The target is an OmpA family protein from unclassified Roseateles.

Target sequence: MKYLTRFLLPLLLLLLAACQQLPPAPSAAPPRWTEAQVQALRSLGFSSEDGEEWSLNLAASLLFDFDSERLKPQQMQQLEQVGRTLAGVGVPGLRIEGHSDNVGDADYNRRLSLRRAGSVAQALAAAGLQADKLPTQGFGSAKPIADNASESGRAQNRRVVLIAPSL

Starting binder sequence: EEESEEEKLREAYRRLLEVMARVNKKGIRDEEDILRALRKAFGDPTEEEVRFMRRALRAMKKHPERAGRGKIPKELYERFLRALEELLR

Predicted complex (target, then binder):
């Protein structure tokens, strides 16, 4: 009995010292979208290659009349529903990018694409997403996804992109 | 598939902008020469095609900065509009 107590006390102190010098916890994995958020993003037509950044391309011809940043009324209502759905599952915000084809002045197209992104942001904010969590950018014709030489390619380039960035 | 009205307006806008830019670069201002340029570019357009060209011209006048920052003089739009009316006659 006397030997057991003599060895147990130093061993207990070593265990306490080891606990005090535990290796740092592994850095937390980046937060992930919840299953509810993923389901909401997919049901709204967002896609992702890596499960981390989600995007939705919206054709400008669906959203706006020619040379206008004013949302068509049906599309305003649908964007408000997008905002309600994403806010309801705790999606914190979206980055909104405006894009154009190469027809006309590049600076004008950049400004129009920015105003269009702003109109989409306003519709999303009306439905519960925080306005300061809806940053907008206008790229004009700087980032084509199709050939501007054809009308089909120009139609694809005229778009607004909603981006749920990596958390 | 049938072209939408917006697609027709966009095509009229694009083609007309090319003609106007060329006419302006060459210093052409006479309405008969403008009408000749329009006929060369569009041939014998239908009444519908001229209607979309007229709508495109009005859109350019509304936002002339889209056609270029002051590159196309304001009076050239009016001369083009008058020449478009002659295309139907």
């Amino acid at each position: 009995m006397k030997y057991l107590t003599r060895f147990l006390l130093p061993l207990l102190l070593l265990l306490l010292a080891a606990c005090q010098q535990l290796p740092p916890a592994p850095s937390a994995a980046p937060p992930r979208w919840t299953e509810a958020q993923v389901q909401a993003l997919r049901s709204l037509g967002f896609s992702s290659e890596d499960g981390e950044e989600w995007s939705l391309n919206l054709a400008a011809s669906l959203l706006f009349d020619f040379d206008s940043e004013r949302l068509k009324p049906q599309q305003m209502q649908q964007l408000e529903q997008v905002g309600r759905t994403l806010a309801g599952v705790g999606v914190p915000g979206l980055r909104i990018e405006g894009h154009s084809d190469n027809v006309g002045d590049a600076d004008y197209n950049r400004r129009l694409s920015l105003r269009r992104a702003g109109s989409v942001a306003q519709a999303l904010a009306a439905a519960g997403l925080q306005a300061d969590k809806l940053p907008t950018q206008g790229f004009g014709s700087a980032k084509p996804i199709a050939d501007n030489a054809s009308e089909s390619g120009r139609a694809q380039n005229r778009r607004v992109v909603l981006i749920a960035p990596s958390l | 598939e049938e072209e939408s009205e917006e697609e027709k307006l966009r095509e009229a806008y694009r083609r007309l902008l090319e003609v106007m830019a060329r006419v302006n670069k060459k210093g052409i201002r006479d309405e008969e020469d403008i009408l000749r340029a329009l006929r060369k570019a569009f041939g014998d357009p239908t009444e519908e095609e001229v209607r979309f060209m007229r709508r495109a011209l009005r859109a350019m006048k509304k936002h002339p900065e889209r056609a270029g920052r002051g590159k196309i003089p304001k009076e050239l739009y009016e001369r083009f509009l008058r020449a478009l009316e002659e295309l139907l006659r």

All structures and binding outcomes here come from computer prediction, and none has been measured in an experiment.

Q: Step 1 makes L17A and H63N. The binder's Leu17, in helix 1, grazes the target's Val103 and Gly104, while its loop residue His63 rests on the target's Tyr108. What happens to binding?

A: Predicted affinity is about the same, and the edits are not kept. Ala17 has no lasting contact, while Asn63 stays on Tyr108 and adds a hydrogen bond to the target's Asp67. The effects may be small or may cancel.

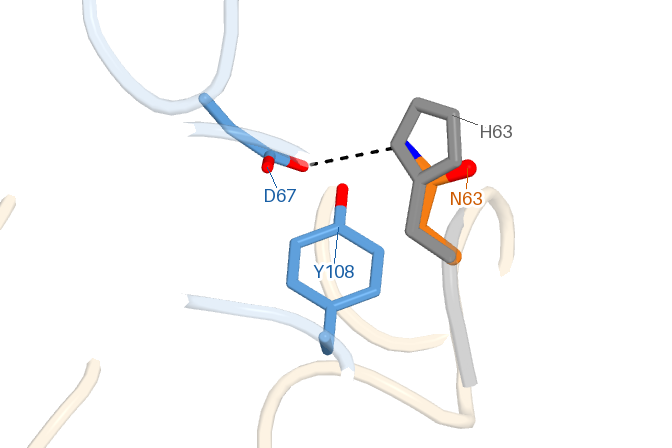
H63N with the target's Asp67 and Tyr108, the old side chain in gray, the new one in orange and target residues in blue. Dashes in these pictures mark polar contacts in a single prediction; only those that persist from model to model count as bonds in the text.

Q: Step 2 makes Y13Q and R14D in helix 1. Tyr13 lies against the target's Phe66 and Val103, and Arg14 against its Val103 and Arg154. Does the pair help or hurt?

A: The variant is predicted to bind far worse and cannot be placed reliably on the target. Losing an aromatic ring and a long side chain probably uncovers a hydrophobic patch, though the edits cannot be judged separately.

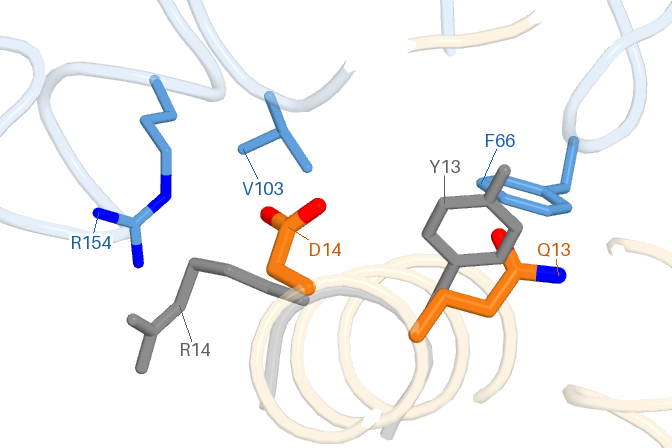
R14D and Y13Q laid onto the earlier pose, with the target's Phe66, Val103 and Arg154.

Q: Step 3 makes L9D and R10E, also in helix 1. Both old residues touch the target's Phe66, and Arg10 also lies against the target's Arg158, with Arg116 nearby. How do the acids fare?

A: They are predicted to destabilize the complex greatly, leaving its arrangement uncertain. Glutamate might seem a good partner for the target's arginines, but any benefit is probably outweighed by putting carboxylates beside a nonpolar ring.

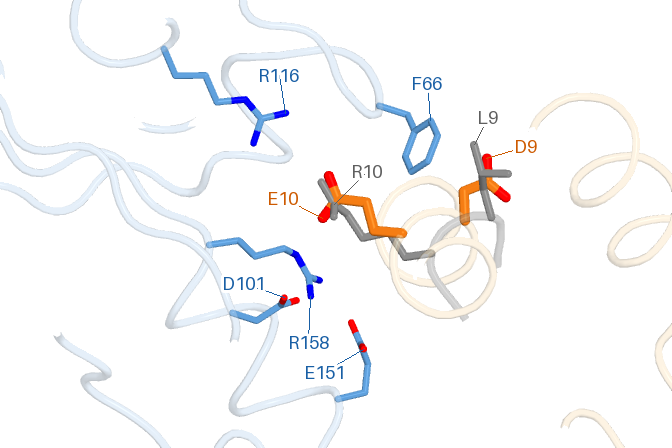
R10E and L9D with the target's Phe66, Arg116 and Arg158.

Q: Step 4 makes Y13D alone, replacing the ring that touches the target's Phe66 and Val103. What follows?

A: Predicted affinity is much lower, and no dependable binding position emerges. Aspartate is short and costly to bury, so this result, like step 2, suggests that position 13 needs a large nonpolar surface.

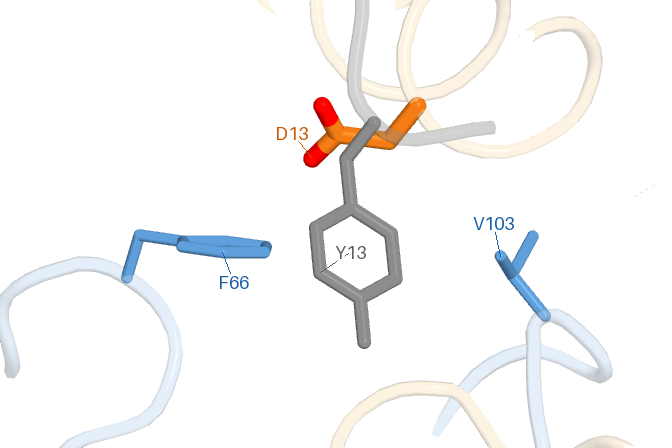
Y13D laid onto the earlier pose, with the target's Phe66 and Val103.

Q: Step 5 makes R66Q and R69A in a binder loop. Arg66 lies against the target's Phe66, Asp67 and Tyr108, forms a salt bridge with Asp67, and shares a backbone hydrogen bond with the target's Asp105. Arg69 pairs with the target's Asp107. What is the effect?

A: The binder is predicted to bind much worse, with no trustworthy pose. Neither replacement can form a salt bridge, which probably loosens the loop's hold on this acidic surface.

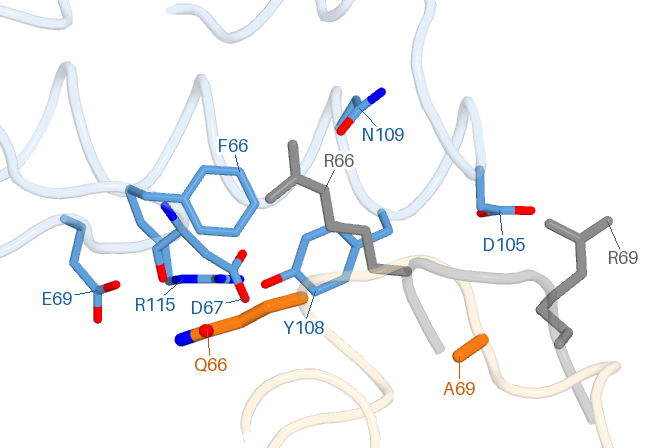
R66Q and R69A laid onto the earlier pose, with the target's Phe66, Asp67, Asp105 and Tyr108.

Q: Step 6 makes L9R at the helix 1 leucine that touches the target's Phe66. How does arginine compare?

A: It is predicted to destabilize the complex severely, and the binder's placement becomes unclear. Neither charge has suited position 9, which suggests that its contact with the ring should stay hydrophobic.

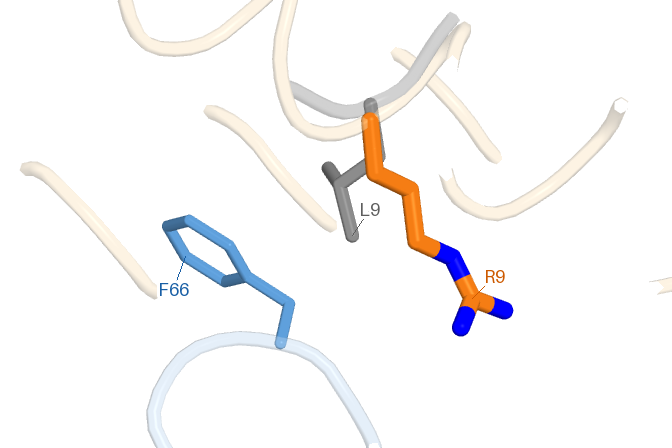
L9R with the target's Phe66.

Q: Step 7 makes R66K. The binder's Arg66 touches the target's Phe66 and Tyr108, pairs with its Asp67 and bonds to the backbone of its Asp105. What does lysine do here?

A: Predicted affinity is lower. Lys66 keeps all these interactions, and the binder's Glu6 even gains contact with the target's Phe66, including a hydrogen bond to its backbone, so the contacts do not explain the loss. Arginine's flat guanidinium group may simply fit better among aromatic rings.

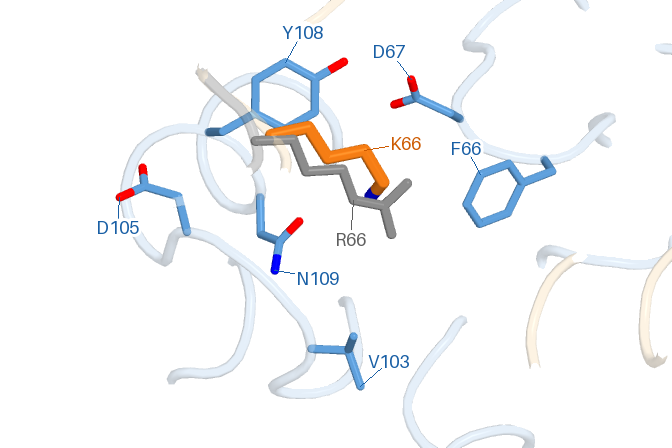
R66K with the target's Phe66, Asp67, Asp105 and Tyr108.

Q: Step 8 makes R10W and E65F. The binder's Arg10 touches the target's Phe66 and Arg158, and its loop residue Glu65 touches the target's Tyr108. What comes of the added rings?

A: This variant is predicted to bind worse, and its pose is uncertain. Aromatic neighbors do not guarantee good stacking, and either bulky ring may be hard to accommodate.

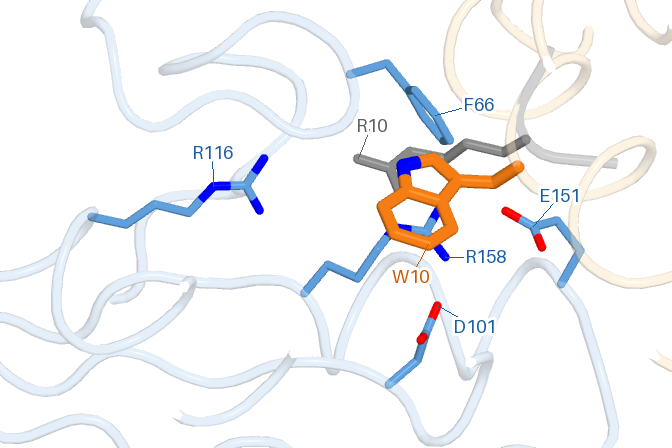
R10W with the target's Phe66, Arg116 and Arg158.

Q: Step 9 makes R66E, at the loop arginine that pairs with the target's Asp67 beside its Phe66 and Tyr108. How does the complex respond?

A: Predicted affinity is far lower, and the model finds no convincing placement. Glutamate probably repels the target's Asp67 and Asp105. Together with the milder loss for lysine, this suggests that positive charge matters and arginine supplies it best.

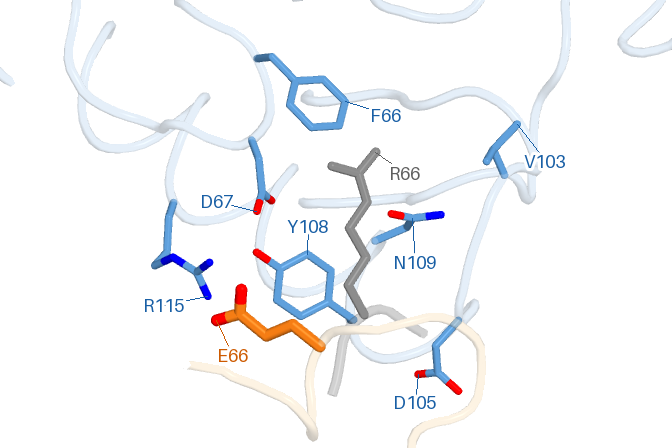
R66E laid onto the earlier pose, with the target's Phe66, Asp67, Asp105 and Tyr108.

Q: Step 10 makes R14M. Arg14, in helix 1, touches the target's Val103 and the similarly charged Arg154. Is methionine better or worse?

A: It is predicted to bind far worse, with no reliable pose. Methionine removes a possible repulsion and remains long, so the contacts offer no clear explanation. Something specific to arginine, perhaps stacking with Arg154, seems to matter.

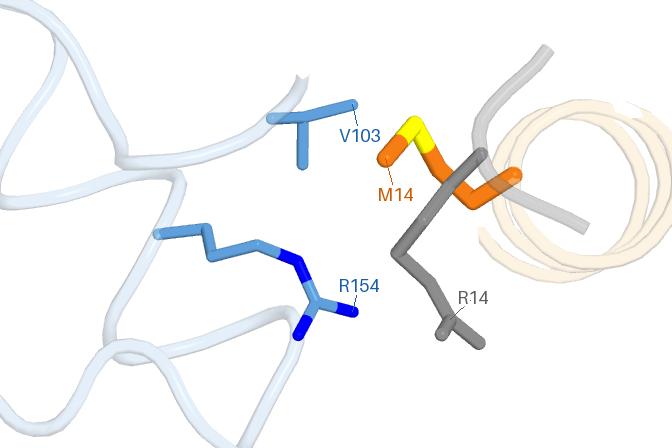
R14M laid onto the earlier pose, with the target's Val103 and Arg154.

Q: Step 11 makes E6N. Glu6, early in helix 1, rests on the target's Ser61. What changes?

A: The edit is predicted to stabilize the complex greatly, and this becomes the best design so far. Asn6 sits against the target's Asp65 and hydrogen-bonds to it and to the backbone of the target's Phe66. An amide can donate hydrogen bonds where glutamate cannot, which probably suits this acidic loop.

Elsewhere, the binder's His63 gains a hydrogen bond to the target's Tyr108, and its Lys71 forms salt bridges with the target's Asp105 and Asp107. The binder's Arg10 moves away from the target's Arg116, and its Ala59 leaves Phe66.

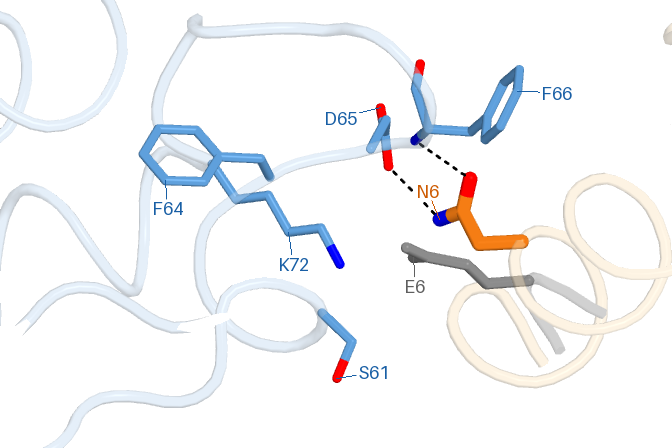
E6N with the target's Ser61, Asp65 and Phe66.

Q: Step 12 adds E2M and R10K to the Asn6 design. The binder's Glu2, in helix 1, is near the target's negatively charged Asp65, and its Arg10 touches the target's Phe66 and Arg158. What results?

A: The pair is predicted to bind much worse, leaving the binder's position in doubt. Lysine may lack the broad surface that arginine offers Phe66, but E2M could also be responsible.

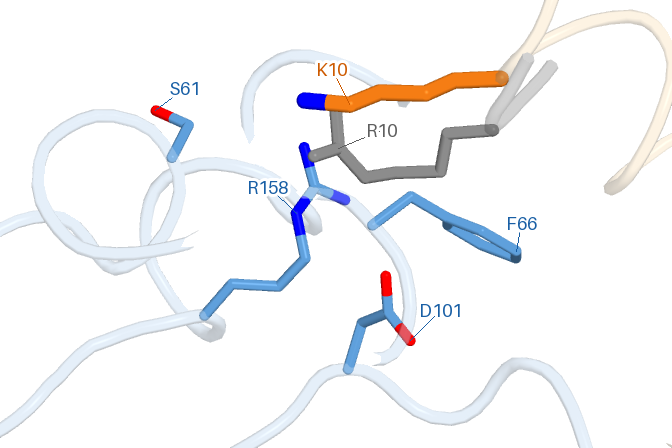
R10K laid onto the earlier pose, with the target's Phe66 and Arg158.

Q: Step 13 makes E2D and R10Y. Again, the binder's Glu2 lies near the target's Asp65, and its Arg10 against the target's Phe66 and Arg158. How does this combination do?

A: Predicted affinity is lower. Asp2 just brushes the target's Lys72, while Tyr10 keeps both of arginine's contacts. The binder's Asn6 trades its hydrogen bond with Asp65 for bonds to the backbone of the target's Ser61 and Phe64, and its Lys71 loses the salt bridge to the target's Asp107. These shifts may outweigh relief from charge repulsion.

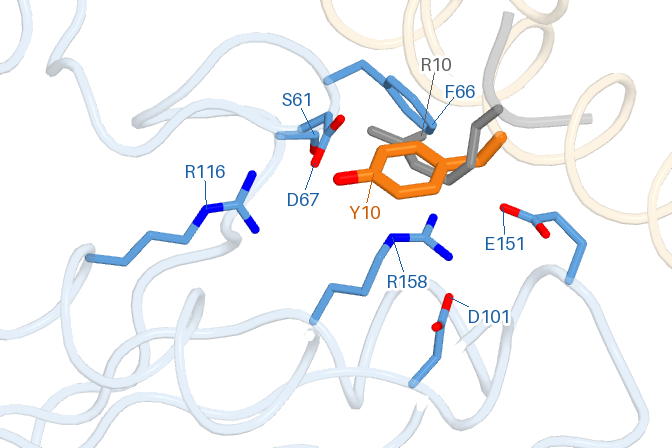
R10Y with the target's Phe66 and Arg158.

Q: Step 14 makes L17S. Leu17 only lightly touches the target's Val103 and Gly104. What does serine do?

A: It is predicted to destabilize the complex greatly. Ser17 still grazes Val103, but the binder's Tyr13 loses its packing on that residue. Alanine was tolerated in step 1, although alongside H63N and before E6N, so serine's polarity or weaker helix preference may matter more than its size.

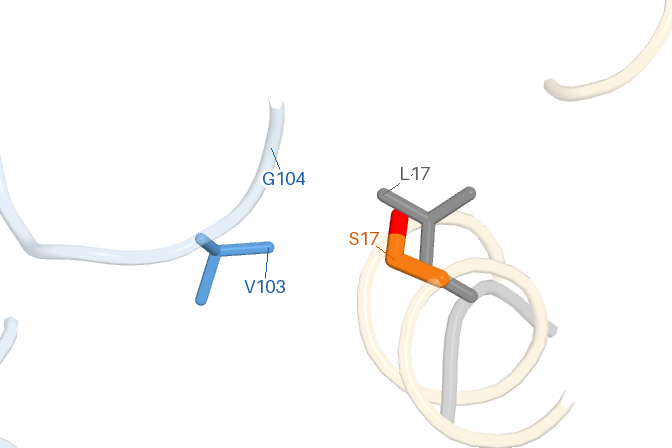
L17S with the target's Val103 and Gly104.

Q: Step 15 makes E2F and K71P. The binder's Glu2 is near the target's Asp65, and its loop residue Lys71 pairs with the target's Asp105 and Asp107. What is the outcome?

A: The variant is predicted to bind far worse. Neither new residue keeps a steady contact, the binder's Tyr13 slips off the target's Val103, and its His63 loses the hydrogen bond to the target's Tyr108. Lost salt bridges and a loop reshaped by proline are plausible causes, though E2F may contribute.

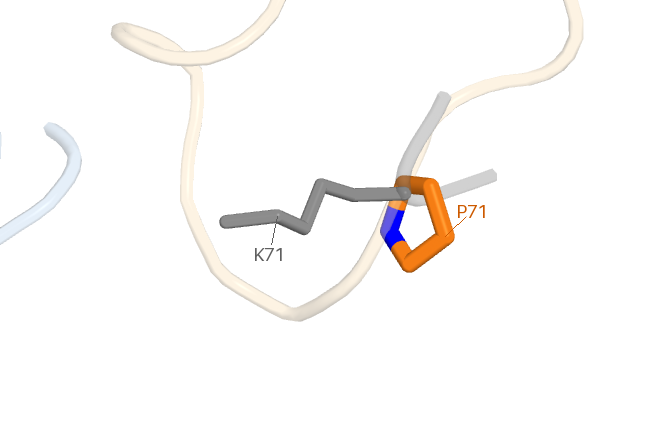
K71P, with the old binder laid onto the new pose and no target residue close enough to draw.

Q: Step 16 makes E1M at the binder's N-terminus and A37E in helix 2. Neither old residue has a persistent contact with the target. Does anything change?

A: Predicted affinity is higher, and both edits are kept. The new residues also make no lasting contact, so the contacts do not explain the gain. An indirect effect on the binder's fold is possible.

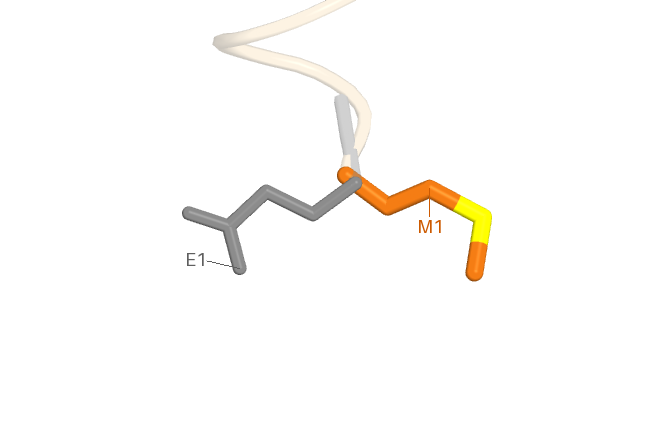
E1M, with no target residue close enough to draw.

The best design overall carries E1M, E6N and A37E. It is predicted to bind far better than the starting binder, with a confidently modelled interface.

Final sequence: MEESENEKLREAYRRLLEVMARVNKKGIRDEEDILRELRKAFGDPTEEEVRFMRRALRAMKKHPERAGRGKIPKELYERFLRALEELLR

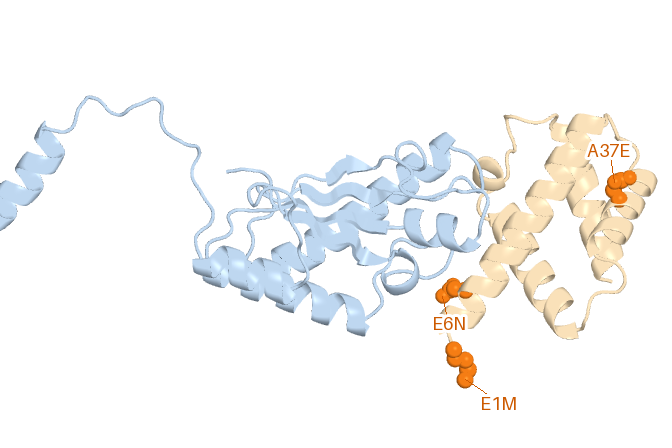
The final complex, with the target in pale blue, the binder in pale orange and side chains that differ from the start as orange spheres.

The predictions favor a binder that covers the target's Phe66 and Val103 from helix 1, with hydrophobic Leu9, aromatic Tyr13 and a nonpolar residue at 17. They also favor keeping Arg14 and probably Arg10 despite the target's nearby arginines, although position 10 was never changed alone. At position 6, they prefer asparagine, which hydrogen-bonds to the target's Asp65 and the Phe66 backbone.

In the binder's loop, the predictions favor positive charge, with Arg66 facing the target's Asp67 and probably Lys71 facing its Asp105 and Asp107. In the final model, the binder's Glu3, His63 and Glu65 add contacts with the target's Ser61, Tyr108 and Arg111, respectively. The changes to avoid are charges at 9 or 13, serine at 17, and replacement of Arg14 or Arg66, even with a seemingly similar side chain.